Side chains at the interface of a minibinder and a putative gamma-glutamylcyclotransferase

A phenylalanine on one of the target's helices stands out in this site, surrounded by side chains from the binder's second and third helices. The target is a putative gamma-glutamylcyclotransferase from the plant group Pentapetalae, and the binder is a 64-residue minibinder with three helices and a short tail. All structures and changes in binding described here come from computation, not experiment.

Target sequence: MSVKLNCVGGGETHNVFVYGSLLADEVVHTLLKRVPPTAPAILHDYHRFKIKGRVYPAILPVQNNKVNGRVLLGISGVELDILDEFEDVEYTRTDVEVSLKDKSEKLQVCAYVWSNPNDPNLNAEWDFEVSNHAIFLISIFSSQNQYNSQMFWGQKRNIK

Starting binder: SEEEERLKEMRRKMKEVRPILEEFKSNPEMGVEELYSRVLSFNLNDEELHQVRYEIIKVFGLQR

Co-folded model of the target and the binder:
């Protein structure tokens, strides 16, 4: 049984701070079949780590550090279940406070925080480029059949 | 029914696609072009392509 805090949000909606692959609209759209409104945000006193052998990052509390990301606004309970679907023991959904960029405003949201604060597989810093390859794969399998996909791929071949 | 046959065919294709994605994840020497060719060999329609994108998210854990 996981110990998880509820996300802050009125009624049937939730706000979720994301800091890794969900920064890509294509990933969000694939999961939710829409892209909700977003707001750029900063999570203070956390650090975003690279996880050995993974393309996705982890965050843990680290004093005087910050994580740049965004809030997905107005996530329904069903949509939150979809985001949780890939949850395993590695992450705990946690209520946190973020600062909205350009507004000097704070918002109570939830974030997926790494469950093991002493994990030796966490490195100093996650680089978004680690995820780019997998996110690129999503883009090349969008709206196409075999022939249309080959035409699309041909135009993308200049990317090594 | 047509819907039942469509779902059955999609499930059959995903059973073939998922191991290819897992192989790519564990063997980076495979390369993106080989992955693309092997997955597209199943003649995927738009609904099936959406499901492949979902399978990529699951295999690589991109939900985070």
């Amino acid at each position: 049984m996981s110990v998880k805090l509820n996300c802050v949000g009125g009624g049937e909606t939730h706000n979720v701070f994301v800091y890794g692959s969900l920064l890509a609209d294509e990933v969000v759209h694939t999961l939710l079949k829409r892209v909700p409104p977003t707001a750029p945000a900063i999570l203070h006193d956390y650090h975003r780590f690279k996880i050995k052998g993974r393309v996705y990052p982890a965050i843990l509390p680290v004093q005087n550090n910050k994580v740049n990301g965004r809030v997905l606004l107005g996530i329904s309970g069903v949509e939150l279940d979809i985001l949780d679907e890939f949850e395993d023991v590695e992450y705990t959904r946690t209520d946190v406070e973020v600062s909205l960029k350009d507004k000097s405003e704070k918002l109570q949201v939830c974030a997926y925080v790494w469950s093991n604060p002493n994990d030796p597989n966490l490195n100093a810093e996650w680089d978004f480029e680690v995820s780019n390859h997998a996110i690129f794969l999503i883009s090349i399998f969008s709206s196409q059949n075999q022939y249309n996909s080959q035409m699309f791929w041909g135009q993308k071949r200049n990317i090594k | 029914s047509e819907e039942e046959e469509r779902l059955k065919e999609m499930r059959r294709k995903m059973k073939e696609v998922r191991p290819i994605l897992e192989e790519f994840k564990s063997n980076p020497e495979m390369g993106v072009e080989e992955l693309y060719s092997r997955v597209l060999s199943f003649n995927l329609n738009d609904e099936e392509l959406h499901q492949v994108r979902y399978e990529i998210i699951k295999v690589f854990g991109l939900q985070r």

Each variant is made from and compared with the working design, the best sequence so far. A mutation is carried forward only if it improves on that design.

Problem: Binder R53, on the third helix, lies against target T30, I138, F141 and S142 and hydrogen-bonds to the F141 backbone. After the R53L mutation, does predicted binding go down?

Solution: Yes, it goes down sharply. The variant cannot be placed on the target with confidence, so its contacts are unknown. Leucine is shorter and its side chain cannot form the hydrogen bond, which may explain the loss.

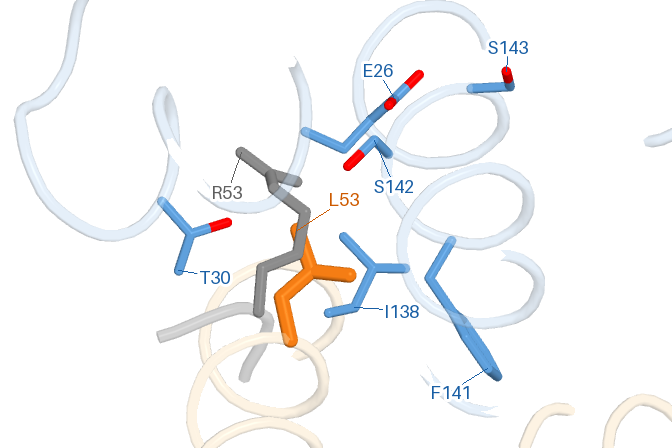
R53L near target T30, I138, F141 and S142, with the old side chain in gray, the new one in orange and target residues in blue. Throughout, dashed lines are the polar contacts of just the one model drawn; only those that persist from model to model count as bonds in the text.

Problem: One helical turn along, binder I57 nestles among target V27, T30, L31 and I138. How does I57K look for binding?

Solution: Very poor; predicted binding deteriorates greatly, and no reliable bound arrangement emerges. The likely cause is the cost of burying a charged amine in a largely hydrophobic patch.

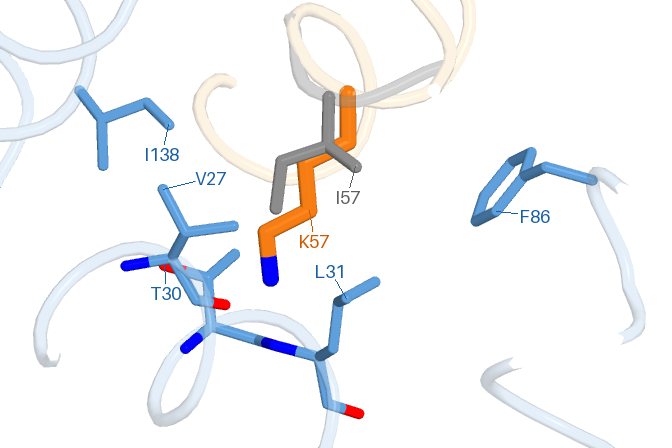
I57K laid onto the working design's pose, with target V27, T30, L31 and I138.

Problem: R64 ends the binder's tail and touches target E87, Y91 and Y112. What happens to affinity when R64V is introduced?

Solution: Predicted affinity rises, and R64V joins the working design. Valine contacts target Y19, P57 and Y91, while its backbone hydrogen-bonds to E87 and to the backbones of Y19 and G20. Neighboring binder Q63 also gains backbone hydrogen bonds with target S21. A smaller side chain probably lets the tail settle close enough for these main-chain interactions.

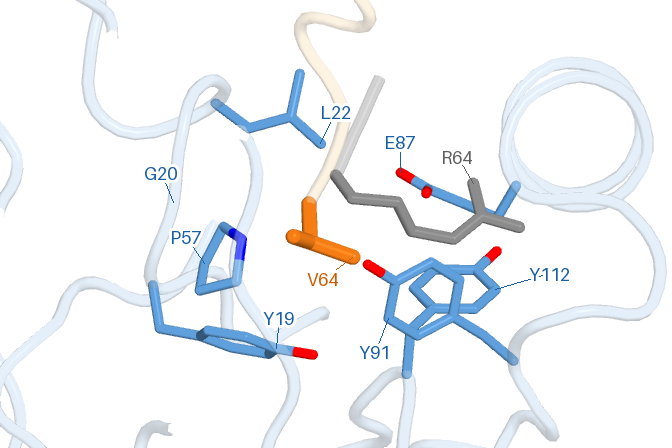
R64V with target Y19, G20, P57, E87, Y91 and Y112.

Problem: Binder I56, on the third helix, rests on target L137, I138 and F141. What consequence does I56F have for binding?

Solution: Modelled binding becomes weaker. The ring keeps those partners and adds target A134, but binder L40, I57 and F60 lose touch with target F141, L31 and L137, respectively. The extra bulk seems to pry apart the surrounding packing.

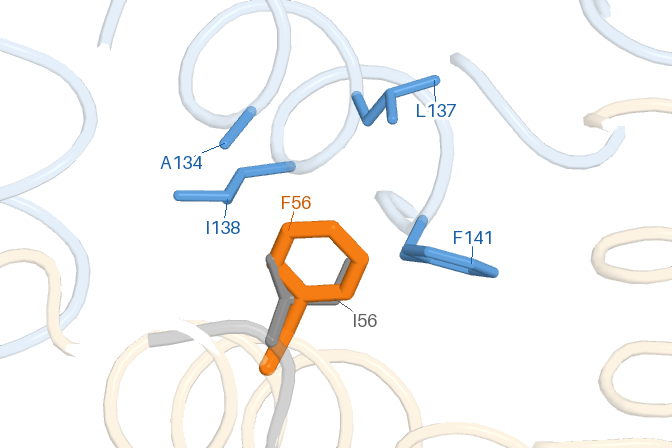
I56F with target A134, L137, I138 and F141.

Problem: Binder F24 reaches from the first helix to target L137. Assess whether F24H damages binding.

Solution: It doesn't; predicted binding improves, and F24H is kept alongside R64V. Histidine trades the L137 contact for a hydrogen bond to target H133. Elsewhere, binder I56 gains target A134, while binder L62 loses target V27. With L137 already covered by other side chains, a polar ring is plausibly more useful here.

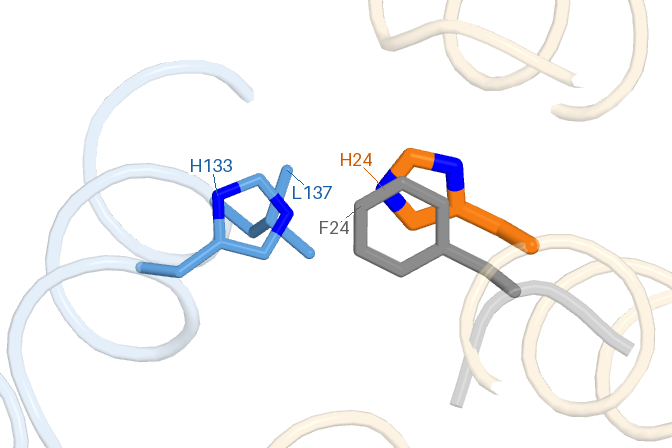
F24H with target H133 and L137.

Problem: In the tail, binder Q63 touches target Y56 and F86. It hydrogen-bonds to Y56, E87 and the F86 backbone, and through its own backbone to S21. Suppose Q63E were present. Would this be a poorer binder?

Solution: Yes, it is predicted to be a far poorer one. The S21 bonds and Y56 packing survive, but the other hydrogen bonds and the F86 contact vanish, and binder V64 loses target P57. Glutamate puts a negative charge beside target E87, so repulsion probably adds to the damage.

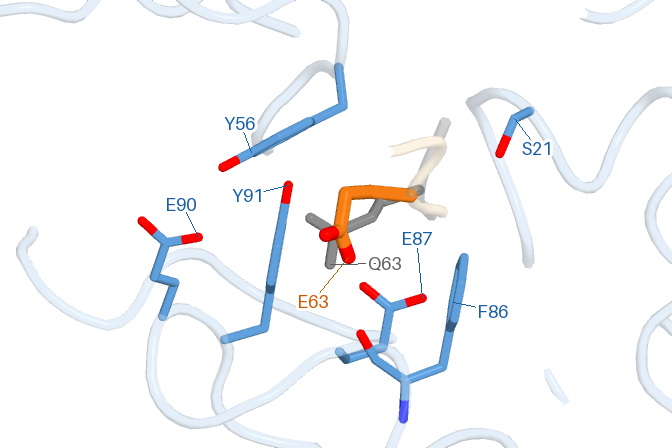
Q63E with target S21, Y56, F86, E87 and E90.

Problem: Binder R53 now contacts target I138 and F141, still hydrogen-bonding to the F141 backbone. Does binding drop after the R53K mutation?

Solution: Yes, predicted binding drops. Lysine touches only I138, and binder E33 loses target W153. Positive charge alone appears insufficient, and arginine's longer reach and guanidinium group are probably what secure the backbone bond.

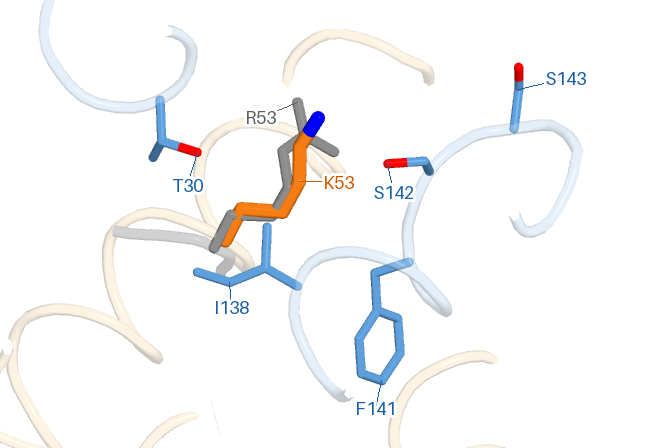
R53K with target T30, I138 and F141.

Problem: On the second helix, binder L35 leans on target L137. How does L35F look for binding?

Solution: Unremarkable, with computed binding about unchanged, so leucine stays. The ring reaches target F141 as well as L137, but F141 is already well surrounded, and further cover may add little.

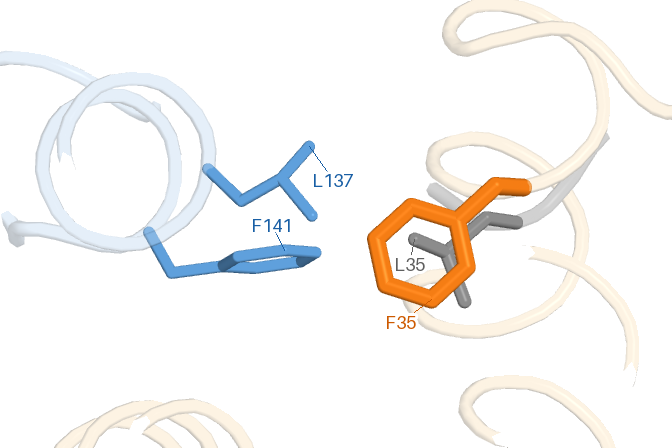
L35F with target L137 and F141.

Problem: Binder Q63 still sits against target Y56 and F86, with hydrogen bonds to both and to S21 and E87. What happens to affinity when Q63K is introduced?

Solution: Predicted affinity rises, and Q63K enters the working design. Lysine retains the backbone bonds to S21, lies along Y56, F86 and E87, hydrogen-bonds to the E87 backbone and forms a salt bridge with target E90. A positive charge likely suits this acidic patch, consistent with glutamate's poor showing.

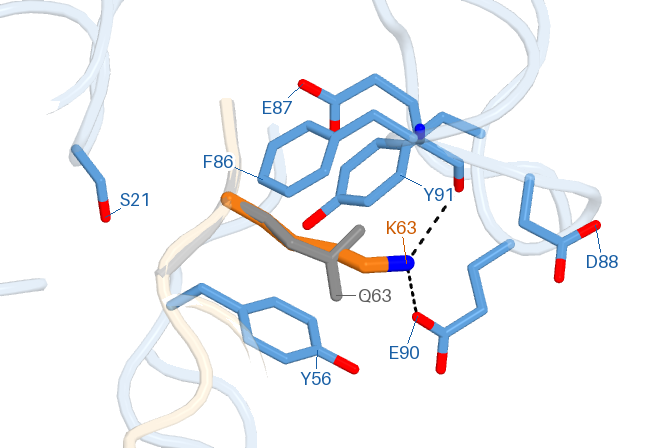
Q63K with target S21, Y56, F86, E87 and E90.

Problem: Binder Y54, on the third helix, covers target T30 and L31. What consequence does Y54W have for binding?

Solution: Essentially none is predicted, and tyrosine stays. Tryptophan keeps both contacts, reaches target F86 and hydrogen-bonds to the T30 backbone. The contacts do not explain why these additions bring no gain.

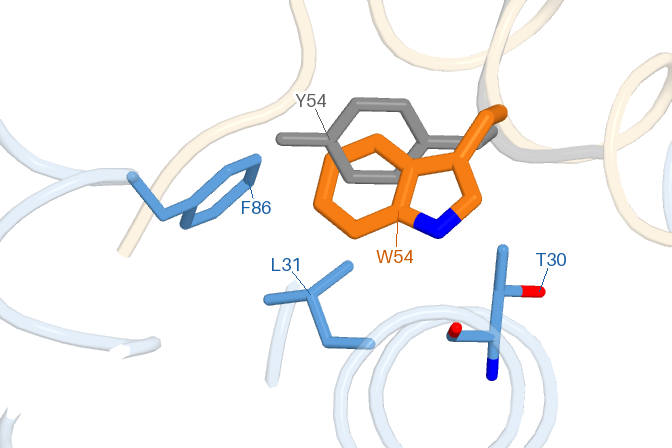
Y54W with target T30, L31 and F86.

Problem: Binder V64 touches target Y19, P57, E87 and Y91, and its backbone bonds to Y19, G20 and E87. Assess whether V64A damages binding.

Solution: It doesn't; modelled binding is stable, and without a gain valine remains. Alanine gives up the packing against E87 but preserves the other contacts and all those hydrogen bonds. This supports the idea that the backbone does most of the work here.

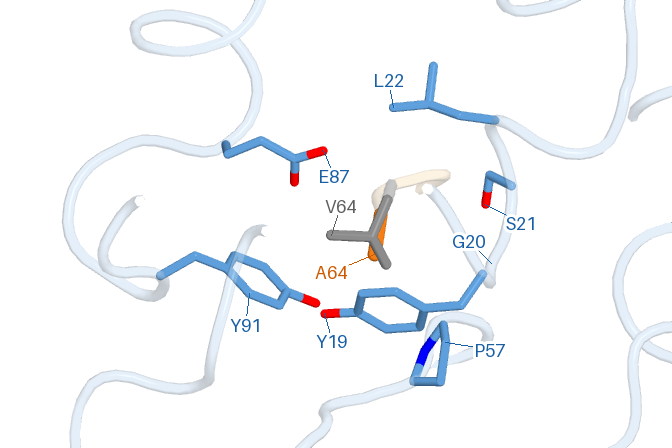
V64A with target Y19, G20, P57, E87 and Y91.

Problem: In the working design, R53 meets target T30, I138 and F141 and bonds to the F141 backbone. Suppose R53F were present. Would this be a poorer binder?

Solution: Yes, a much poorer one is expected. The ring touches the same residues plus S142, but the hydrogen bond is gone, and binder V32 and V52 lose target W153 and F141, respectively. Hydrophobic contact apparently cannot replace arginine's polar anchor.

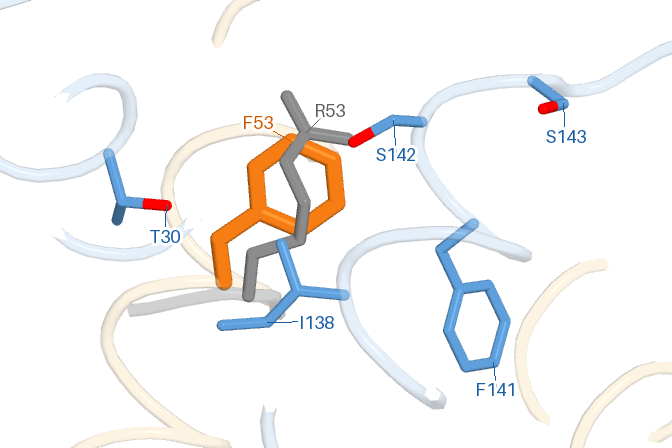
R53F with target T30, I138, F141 and S142.

Problem: Binder K63 engages target S21, Y56, F86 and E87 and pairs with the charge of E90. After the K63T mutation, does binding go down?

Solution: Yes, predicted binding goes down. Threonine keeps a backbone bond to S21, touches Y56 and hydrogen-bonds to E87. Being short and neutral, it forfeits the salt bridge and the F86 contact, which probably accounts for the decline.

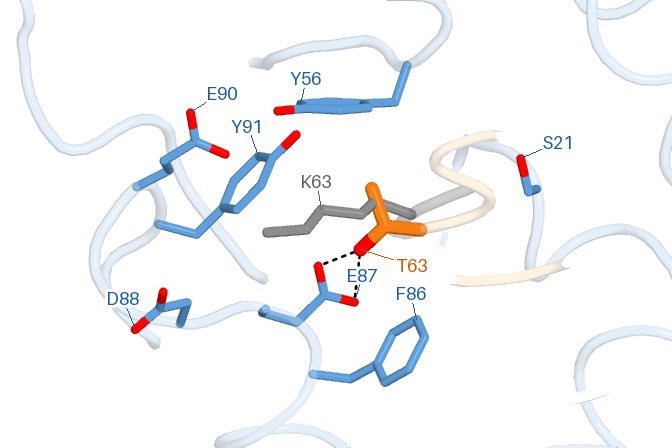
K63T with target S21, Y56, F86, E87 and E90.

Problem: Binder R53 lies across target T30, I138 and F141, donating a hydrogen bond to the F141 backbone. How does R53Y look for binding?

Solution: Very poor; computed binding deteriorates steeply. Tyrosine touches those residues and S142, but bonds to the S142 backbone instead. Binder V52 loses target F141, and binder V32 and E33 lose target W153. As with phenylalanine, a rigid ring seems to disturb other packing, and the substitute bond does not compensate.

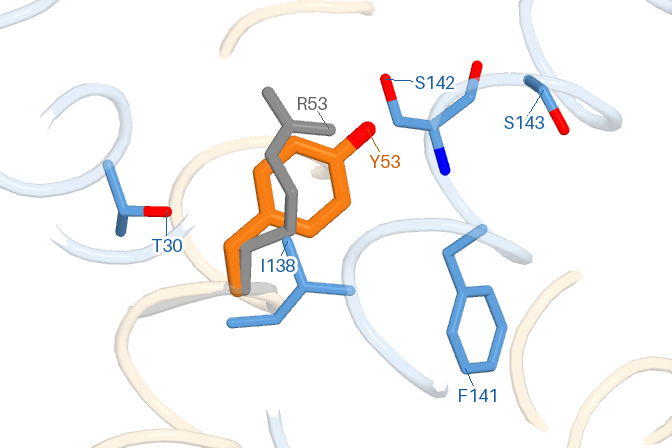
R53Y with target T30, I138, F141 and S142.

Problem: Binder K63 stretches past target Y56, F86 and E87 to E90, with its backbone held by S21. What happens to affinity when K63S is introduced?

Solution: Predicted affinity falls a long way. Serine keeps the S21 bonds and Y56 contact and hydrogen-bonds to E87, but like threonine it loses E90 and F86, the likely cause. The contacts leave unclear why the fall is larger with serine.

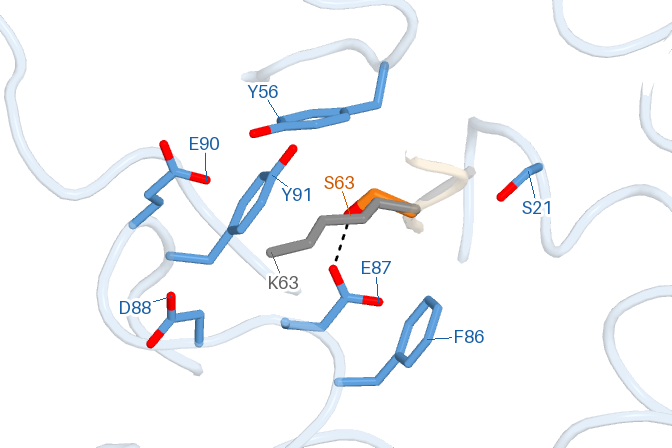
K63S with target S21, Y56, F86, E87 and E90.

Problem: Binder G61, where the tail begins, only grazes target V55 and Y56. What consequence does G61Y have for binding?

Solution: Predicted binding is about the same, so glycine stays. Tyrosine rests on Y56, and binder K63 gains contact with target Y91. The position appears to have room for a ring without needing one.

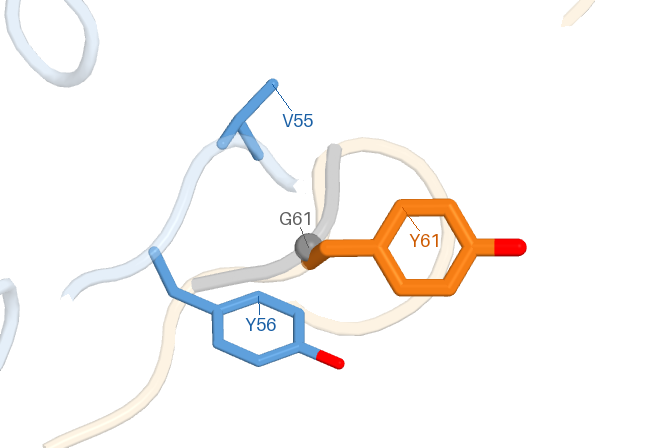
G61Y with target V55 and Y56.

The best design overall is F24H+Q63K+R64V. It is predicted to bind far better than the starting binder, and its interface is modelled with confidence.

Final binder: SEEEERLKEMRRKMKEVRPILEEHKSNPEMGVEELYSRVLSFNLNDEELHQVRYEIIKVFGLKV

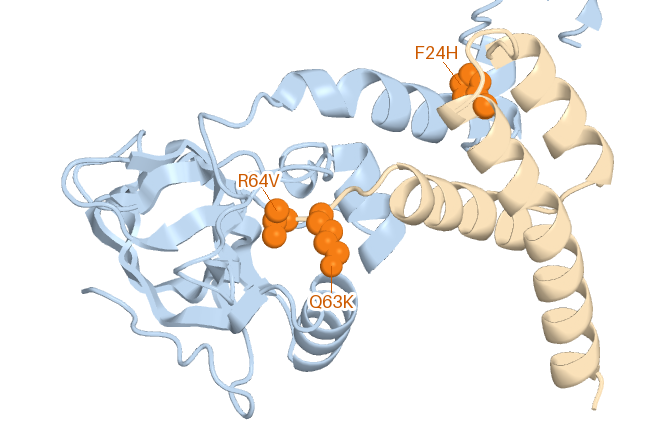
The whole final complex, with the target in pale blue, the binder in pale orange and the side chains of F24H+Q63K+R64V as orange spheres.

Against this target, the predictions favor a closely fitted hydrophobic face, with binder L35, Y36, V39, L40, L49, V52 and I56 around target F141, and binder I57 against target V27, L31 and I138. Isoleucine is preferred to a bulky ring at 56 and to a charged lysine at 57. Among the polar contacts, they favor histidine at 24 to bond with target H133, and arginine at 53 to bond with the F141 backbone. Lysine at 53 is disfavored, and leucine, phenylalanine and tyrosine strongly so.

In the tail, the predictions favor a long, positive side chain at 63 that reaches target E90, avoiding acidic or short polar residues. At 64 they favor valine or alanine over arginine, with the backbone paired to target Y19 and G20. Larger aromatic side chains at 35, 54 and 61 are tolerated but bring no predicted benefit.